Substitutions in a minibinder against a Marinomonas DUF7793 protein

The target is a DUF7793 domain-containing protein from an unclassified Marinomonas, possibly just one domain of it.

Target sequence: MFLDDLPFGLFMEIEPNIMEVIINEGVQISRQQIEQMEQGLLQKYQDHPYSLLINRKNAYSHEHDALSRVAELKNVEAMAIIAYTDATAIAAKMHLLYSNNIQIFTDKASALNWLKQNQ

Starting binder sequence: ERERERERERERERERDEDGEGERDRKKRRIMRELPVLFNDVAFLEPAFFEVMKRRKDKKKDEKDERKIKKIKELRKELIGLPKEELKELRRLR

Co-folded model of the target and the binder:
Amino acid sequence: MFLDDLPFGLFMEIEPNIMEVIINEGVQISRQQIEQMEQGLLQKYQDHPYSLLINRKNAYSHEHDALSRVAELKNVEAMAIIAYTDATAIAAKMHLLYSNNIQIFTDKASALNWLKQNQ
Amino acid sequence: ERERERERERERERERDEDGEGERDRKKRRIMRELPVLFNDVAFLEPAFFEVMKRRKDKKKDEKDERKIKKIKELRKELIGLPKEELKELRRLR
Repeated sequence: MFLDDLPFGLFMEIEPNIMEVIINEGVQISRQQIEQMEQGLLQKYQDHPYSLLINRKNAYSHEHDALSRVAELKNVEAMAIIAYTDATAIAAKMHLLYSNNIQIFTDKASALNWLKQNQ
Repeated sequence: ERERERERERERERERDEDGEGERDRKKRRIMRELPVLFNDVAFLEPAFFEVMKRRKDKKKDEKDERKIKKIKELRKELIGLPKEELKELRRLR
């Protein structure tokens, strides 16, 4: 399934090998939806490494199995998460229980700069 | 000319932020909208803690488990450090 076909979010390559992800308001993202996203990313990038910019503009959450599944995404060099409130930042820090290549930011410019440094 | 217009726009934004009322209200509404989402994600924190503590009791110490316990405790501290209004809403959601 292509990334543009996924109904739960928007996926935009904003720089070479950096994919911005905006999940829709009110989504509780499942393990299966992370697997669908992975299949779309691998179809686009194949065996090349890529980075993710998770722009948390909208309020969304995860099923439990989705958090661990995000940590298993293939070929992800780095993941930057933009959190605009302290509450969202705390929620995003749940990812740190499972992954070491994730960092949380309060603005897009800082997140993007960090991702470019890890390329 | 464009640079002067951008400077005036930044000054207008700073003045609105200094007055604070509209921006403060928008931030509050966003935070209150996001609290149920935070509640859903952090609901896994205590089950994860019980699971790793059970493993620690039943098995030899594991360095990965000790790191996870430390991160869970740090995240608990961040939750407790939220403003009282937000903590009250989180307790209500339980």

All structures and binding effects described here come from computation, not measurement.

With P47->K in place, predicted binding is far weaker than for the starting design. P47, in the binder's second helix, has no lasting contact with the target. Lysine reaches target H64, but binder L38 trades target I90 and A91 for T88, and binder V42 leaves target M94. The new contact seems a poor exchange for this hydrophobic packing.

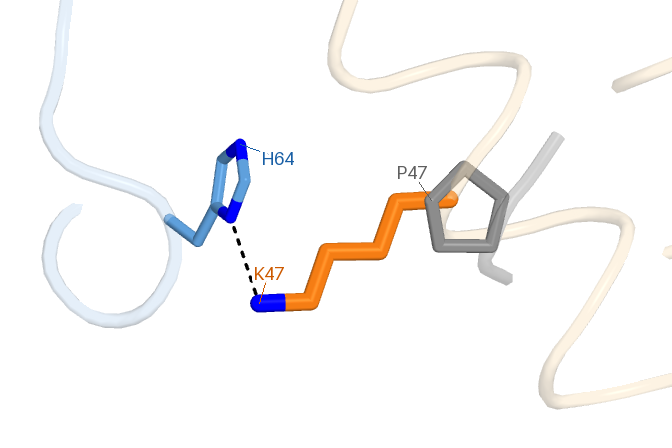
P47->K beside target H64, with the old side chain in gray, the new one in orange and the target in blue. These views use one predicted model apiece and draw its polar contacts as dashes; the discussion ignores those that don't recur across predictions.

Here's the takeaway for E34->D/L79->S: predicted binding deteriorates sharply. Binder E34 normally hydrogen-bonds to target T85 and T88, while L79, in the third helix, rests against target I90. Aspartate shortens the first side chain and serine makes the second small and polar. The mutant cannot be placed reliably on the target, and either substitution could be responsible.

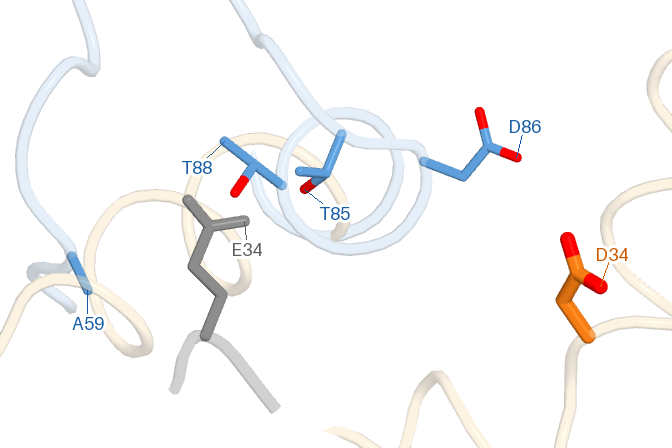
E34->D near target A59, T85, D86 and T88, with the mutant overlaid on the earlier pose.

Once L75->Y is introduced, the binder is expected to bind much more loosely. L75 nestles against I90, K93 and M94 on a target helix. No dependable binding arrangement emerges with tyrosine, whose rigid ring and hydroxyl may fit this largely nonpolar spot badly.

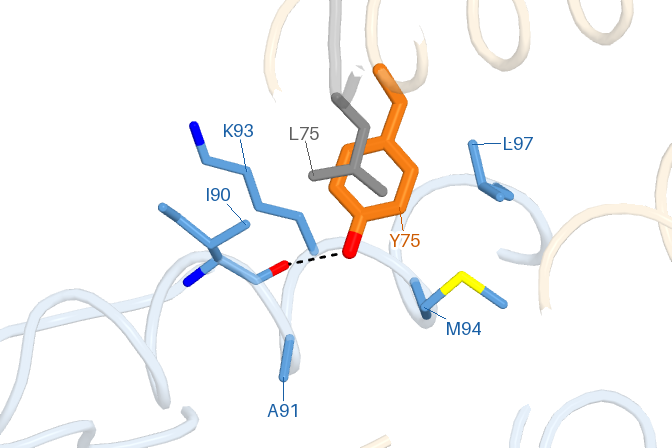
L75->Y among target I90, A91, K93, M94 and L97.

With L38->H/D41->S in place, modelled binding is weaker than for the best design so far, still the starting one. Binder L38 covers target A87, I90 and A91. Binder D41 forms a salt bridge with target R56, lies against S61 and hydrogen-bonds to H62, including its backbone. Neither replacement keeps a stable contact, and the binder sits differently. Hydrophobic and polar anchors go together, so their costs cannot be separated.

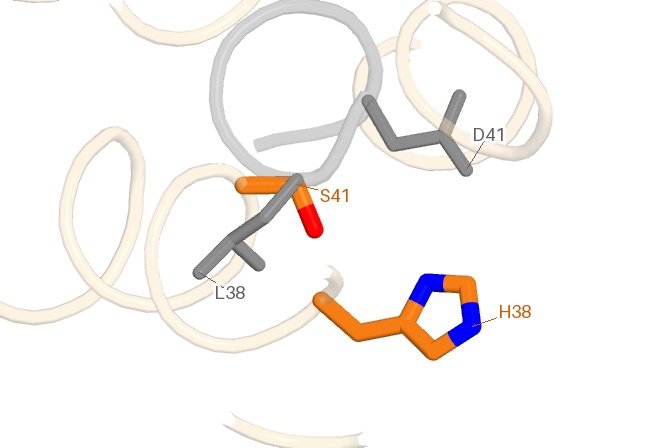
L38->H/D41->S, with the old binder overlaid on the new pose and no target residue near enough to draw.

For R30->L/L79->D, the takeaway is that computed binding falls steeply. Binder R30 donates a hydrogen bond to the backbone of target R56 and lies along Y84 and T85. Leucine cannot make that bond, and aspartate at 79 would bring a charge up to nonpolar target I90. Either might explain why no credible complex is found.

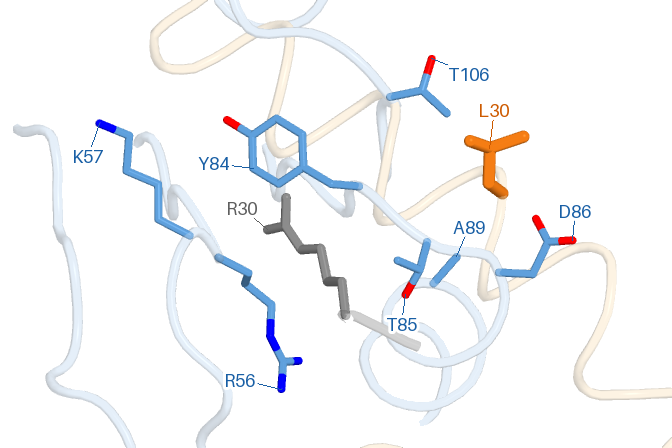
R30->L near target R56, K57, Y84 and T85, with the mutant overlaid on the earlier pose.

Once the binder carries L79->F alone, it is predicted to hold the target far more loosely. Phenylalanine still meets target I90, as leucine does, but the binder takes up another pose. Hydrophobicity alone is apparently not enough here.

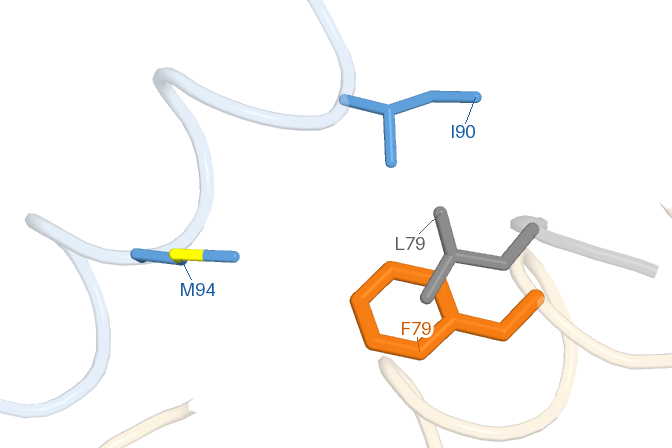
L79->F next to target I90 and M94.

With L79->M, predicted binding is weaker than for the best design so far. Flexible methionine keeps target I90 and also reaches M94, yet the pose changes again. The loss is smaller than with phenylalanine, but both results suggest that leucine's branched shape matters.

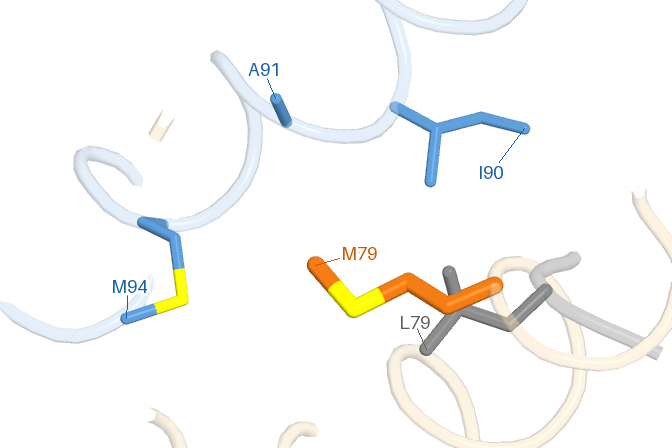
L79->M with target I90, A91 and M94.

The takeaway for E34->D/E78->Q is that modelled binding holds roughly steady. Binder D34 gives up the hydrogen bonds to target T85 and T88, touches A59 and comes near the like charge of E25. In the third helix, Q78 still lies against target I90 and K93, with a hydrogen bond to K93 replacing glutamate's salt bridge. The pair is not kept, but tolerance of D34 here points to L79->S as the likelier problem earlier.

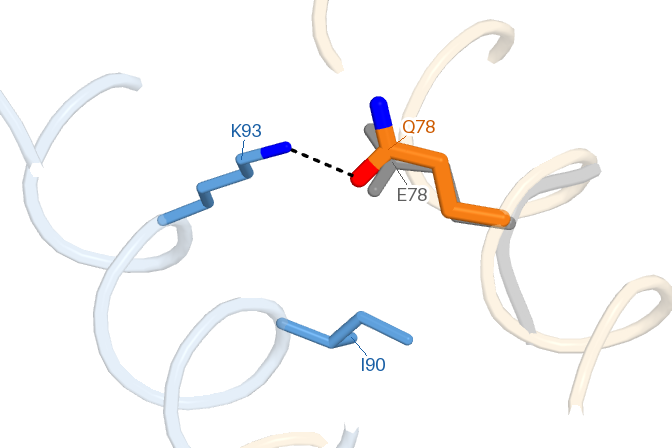
E78->Q beside target I90 and K93.

Once L38->N is made, the binder is expected to bind far less tightly. No trustworthy pose remains. Asparagine is close to leucine in size, but its amide would face target A87, I90 and A91, whose side chains offer no hydrogen bonds. This patch probably needs a nonpolar partner.

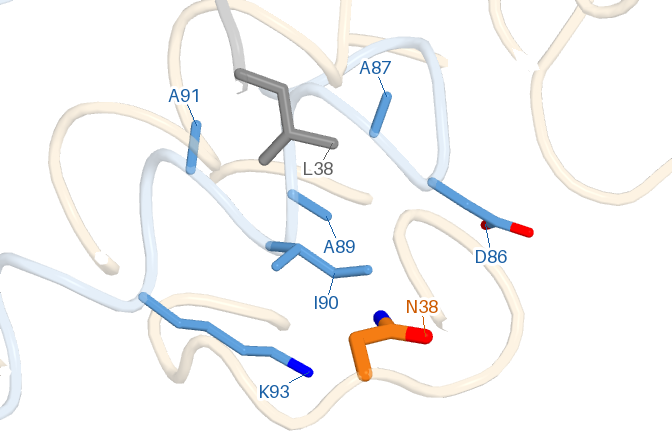
L38->N near target A87, I90 and A91, with the mutant overlaid on the earlier pose.

With E78->L in place, computed binding is much weaker than for the best design so far, and the binder's placement is uncertain. Leucine could in principle cover target I90, but it cannot pair with the amino group of target K93. Since glutamate and glutamine both do, that polar link appears to matter.

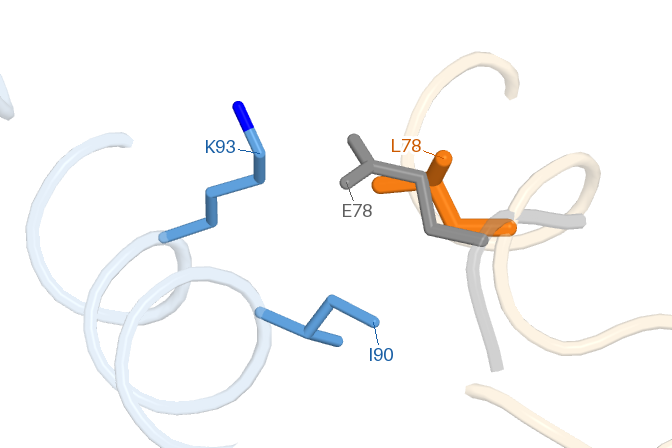
E78->L facing target I90 and K93.

Here's the takeaway for L75->A: predicted binding deteriorates badly. Alanine removes most of the side chain that meets target I90, K93 and M94, and no convincing complex results. With both a larger and a smaller residue faring poorly, the position seems to need a close fit.

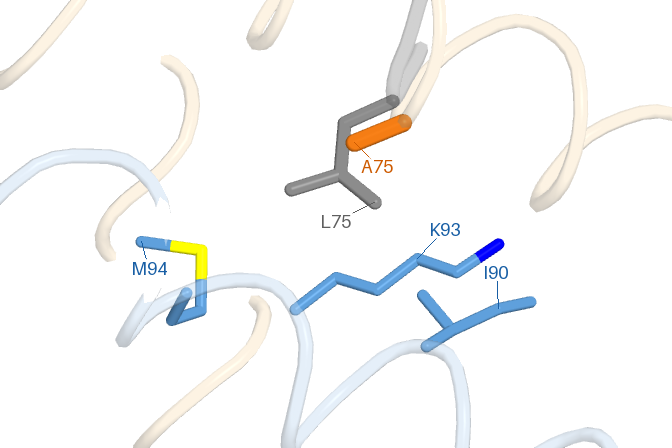
L75->A opposite target I90, K93 and M94.

Once F44->I/E78->R is introduced, the binder is modelled to bind much more loosely. F44, in the second helix, leans on target E63 and H64. Isoleucine removes its flat ring, while arginine at 78 would set a positive charge against target K93. Repulsion is plausible, but with no reliable pose the blame stays unassigned.

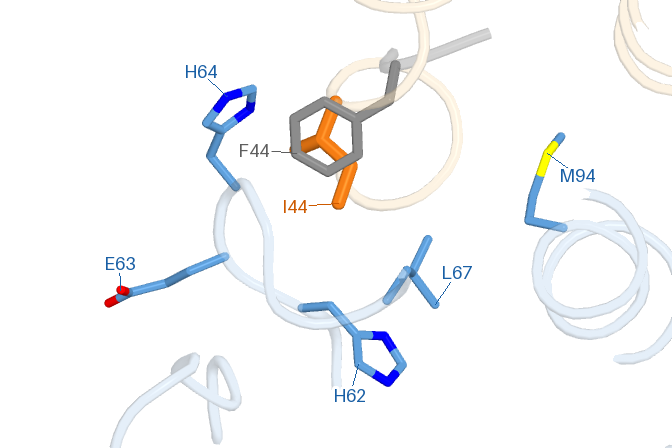
F44->I near target H62, E63, H64, L67 and M94.

With P36->Q/F44->H in place, predicted binding is far weaker than for the best design so far. Binder P36 has no persistent target contact, though replacing a proline can reshape a helix. Histidine puts a smaller, polar ring where F44 meets target E63 and H64. The mutant has no dependable pose, so contacts cannot say which substitution is costly.

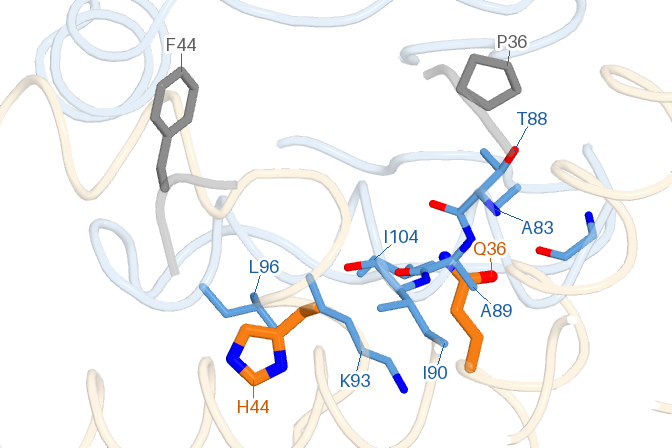
P36->Q/F44->H overlaid on the earlier pose, with target residues including T85, T88, I90 and K93.

For R30->N, the takeaway is a large drop in computed binding. Arginine stretches along target Y84 and T85 and bonds to the backbone of R56, whereas asparagine holds no lasting contact. It can donate hydrogen bonds too, but probably lacks the reach.

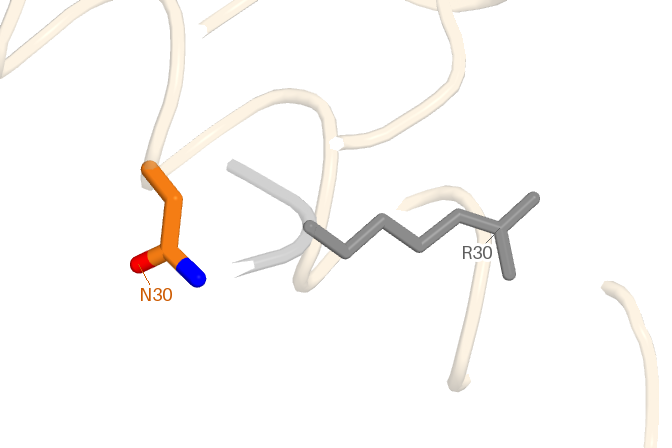
R30->N, with the old binder overlaid on the new pose and no target residue near enough to draw.

Once the binder carries V37->L/D41->T, it is expected to bind far more loosely. Binder V37 sits against the target loop at A59, Y60 and S61, close to D41's bonds with target R56 and H62. Neither new residue stays in contact, and the pose shifts, pulling binder E34 off target T88 and binder L38 off target I90. Crowding by leucine, loss of the carboxylate or both may be responsible.

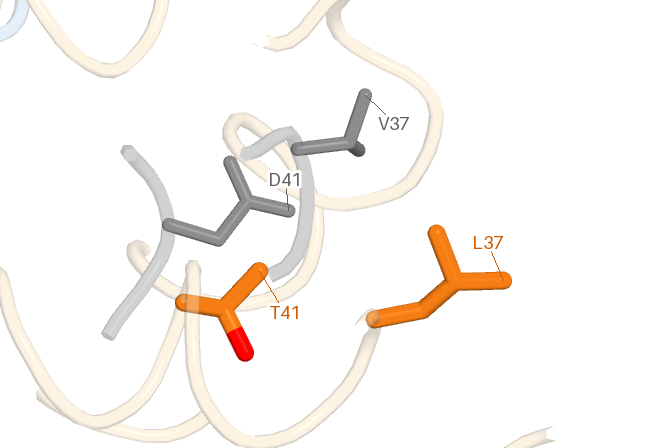
V37->L/D41->T, with the old binder overlaid on the new pose and no target residue near enough to draw.

With R10->E/F44->H in place, predicted binding is stronger than for the starting design. Position 10, in the binder's first helix, has no regular target contact before or after. Binder H44 keeps phenylalanine's packing against target E63 and H64 and adds hydrogen bonds to the backbone of H62 and H64. Those bonds are an appealing explanation, but F44->H is never tested alone and fares poorly alongside P36->Q, so the credit belongs to the pair. This mutant becomes the best design so far.

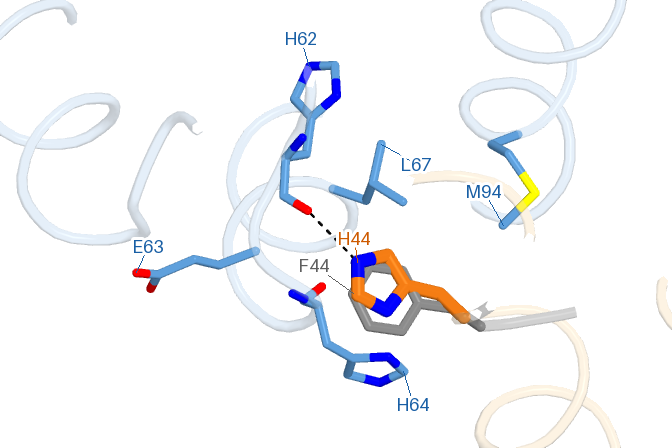
F44->H with target H62, E63, H64, L67 and M94.

Here's the takeaway for adding V37->A/A48->Y to that design: modelled binding deteriorates. Binder A37 keeps target A59 and Y60 but lets go of S61. Binder A48 only grazes target H64 and Y98, whereas tyrosine presses against L97 and Y98 and hydrogen-bonds to the L97 backbone. Meanwhile, binder K68 loses touch with target L97. Neither substitution is kept from this mutant.

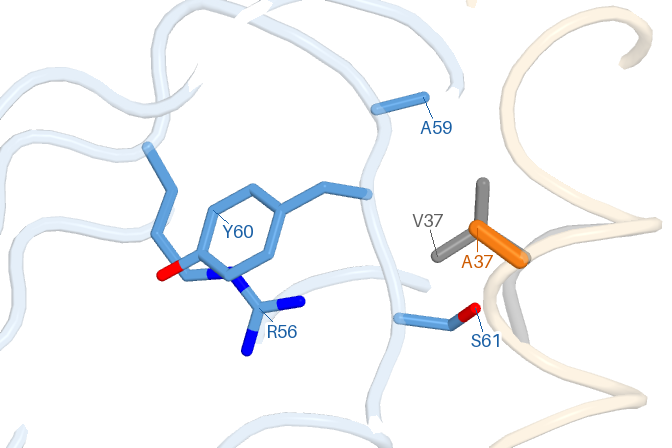
V37->A by target R56, A59, Y60 and S61.

Once V37->A is made alone, the binder is predicted to bind more tightly than the best design so far, and the substitution is kept. Alanine again touches target A59 and Y60 without S61. The contacts do not explain the gain, though a smaller side chain may sit more easily against this loop. The comparison also implicates A48->Y in the previous loss, despite its new contacts.

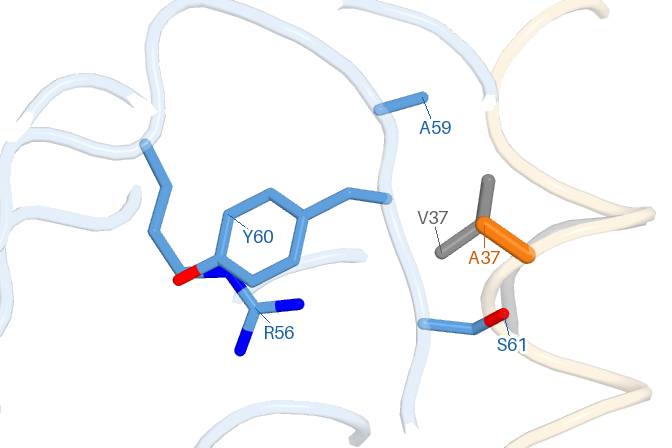
V37->A on its own, by target R56, A59, Y60 and S61.

The best design overall is R10->E/V37->A/F44->H, which has a confidently modelled interface and is predicted to bind better than the start.

Final binder sequence: EREREREREEERERERDEDGEGERDRKKRRIMRELPALFNDVAHLEPAFFEVMKRRKDKKKDEKDERKIKKIKELRKELIGLPKEELKELRRLR

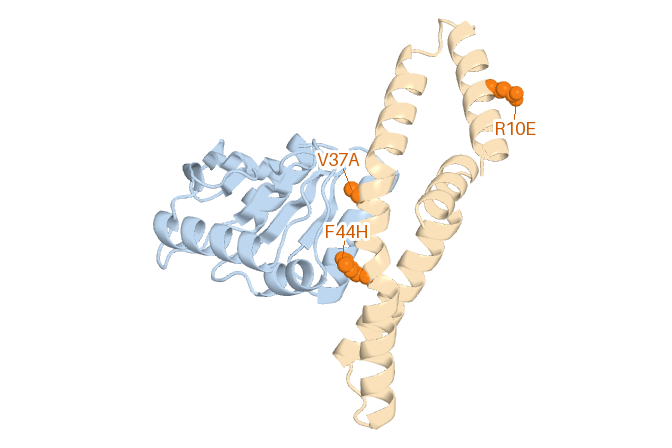
The final complex, with the target in pale blue, the binder in pale orange and the substituted side chains as orange spheres.

The predictions favor a binder that fits nonpolar side chains closely to the target helix bearing I90 and M94. Leucine is preferred at binder positions 38, 75 and 79 over every replacement tried, with binder L45, I72 and L82 extending the packing. Beside it, target K93 favors a hydrogen-bond acceptor at binder position 78, either glutamate or apparently glutamine.

Along the target's loops, the predictions favor a long arginine at binder position 30, reaching Y84, T85 and, in the final model, the K57 backbone. A small alanine at 37 suits target A59 and Y60. Aspartate at 41 pairs with target R56 and H62, though it is never replaced alone. Histidine at 44, accompanied by R10->E, bonds to the backbone of target H62 and H64. Binder E34 bonds to target T85 and T88 but seems more forgiving.

The substitutions to avoid, by these predictions, are those that make the key leucines polar or change their size, shorten R30, or leave target K93 without a partner. Lysine at binder position 47 and tyrosine at 48 are also disfavored, even though each makes new contact with the target.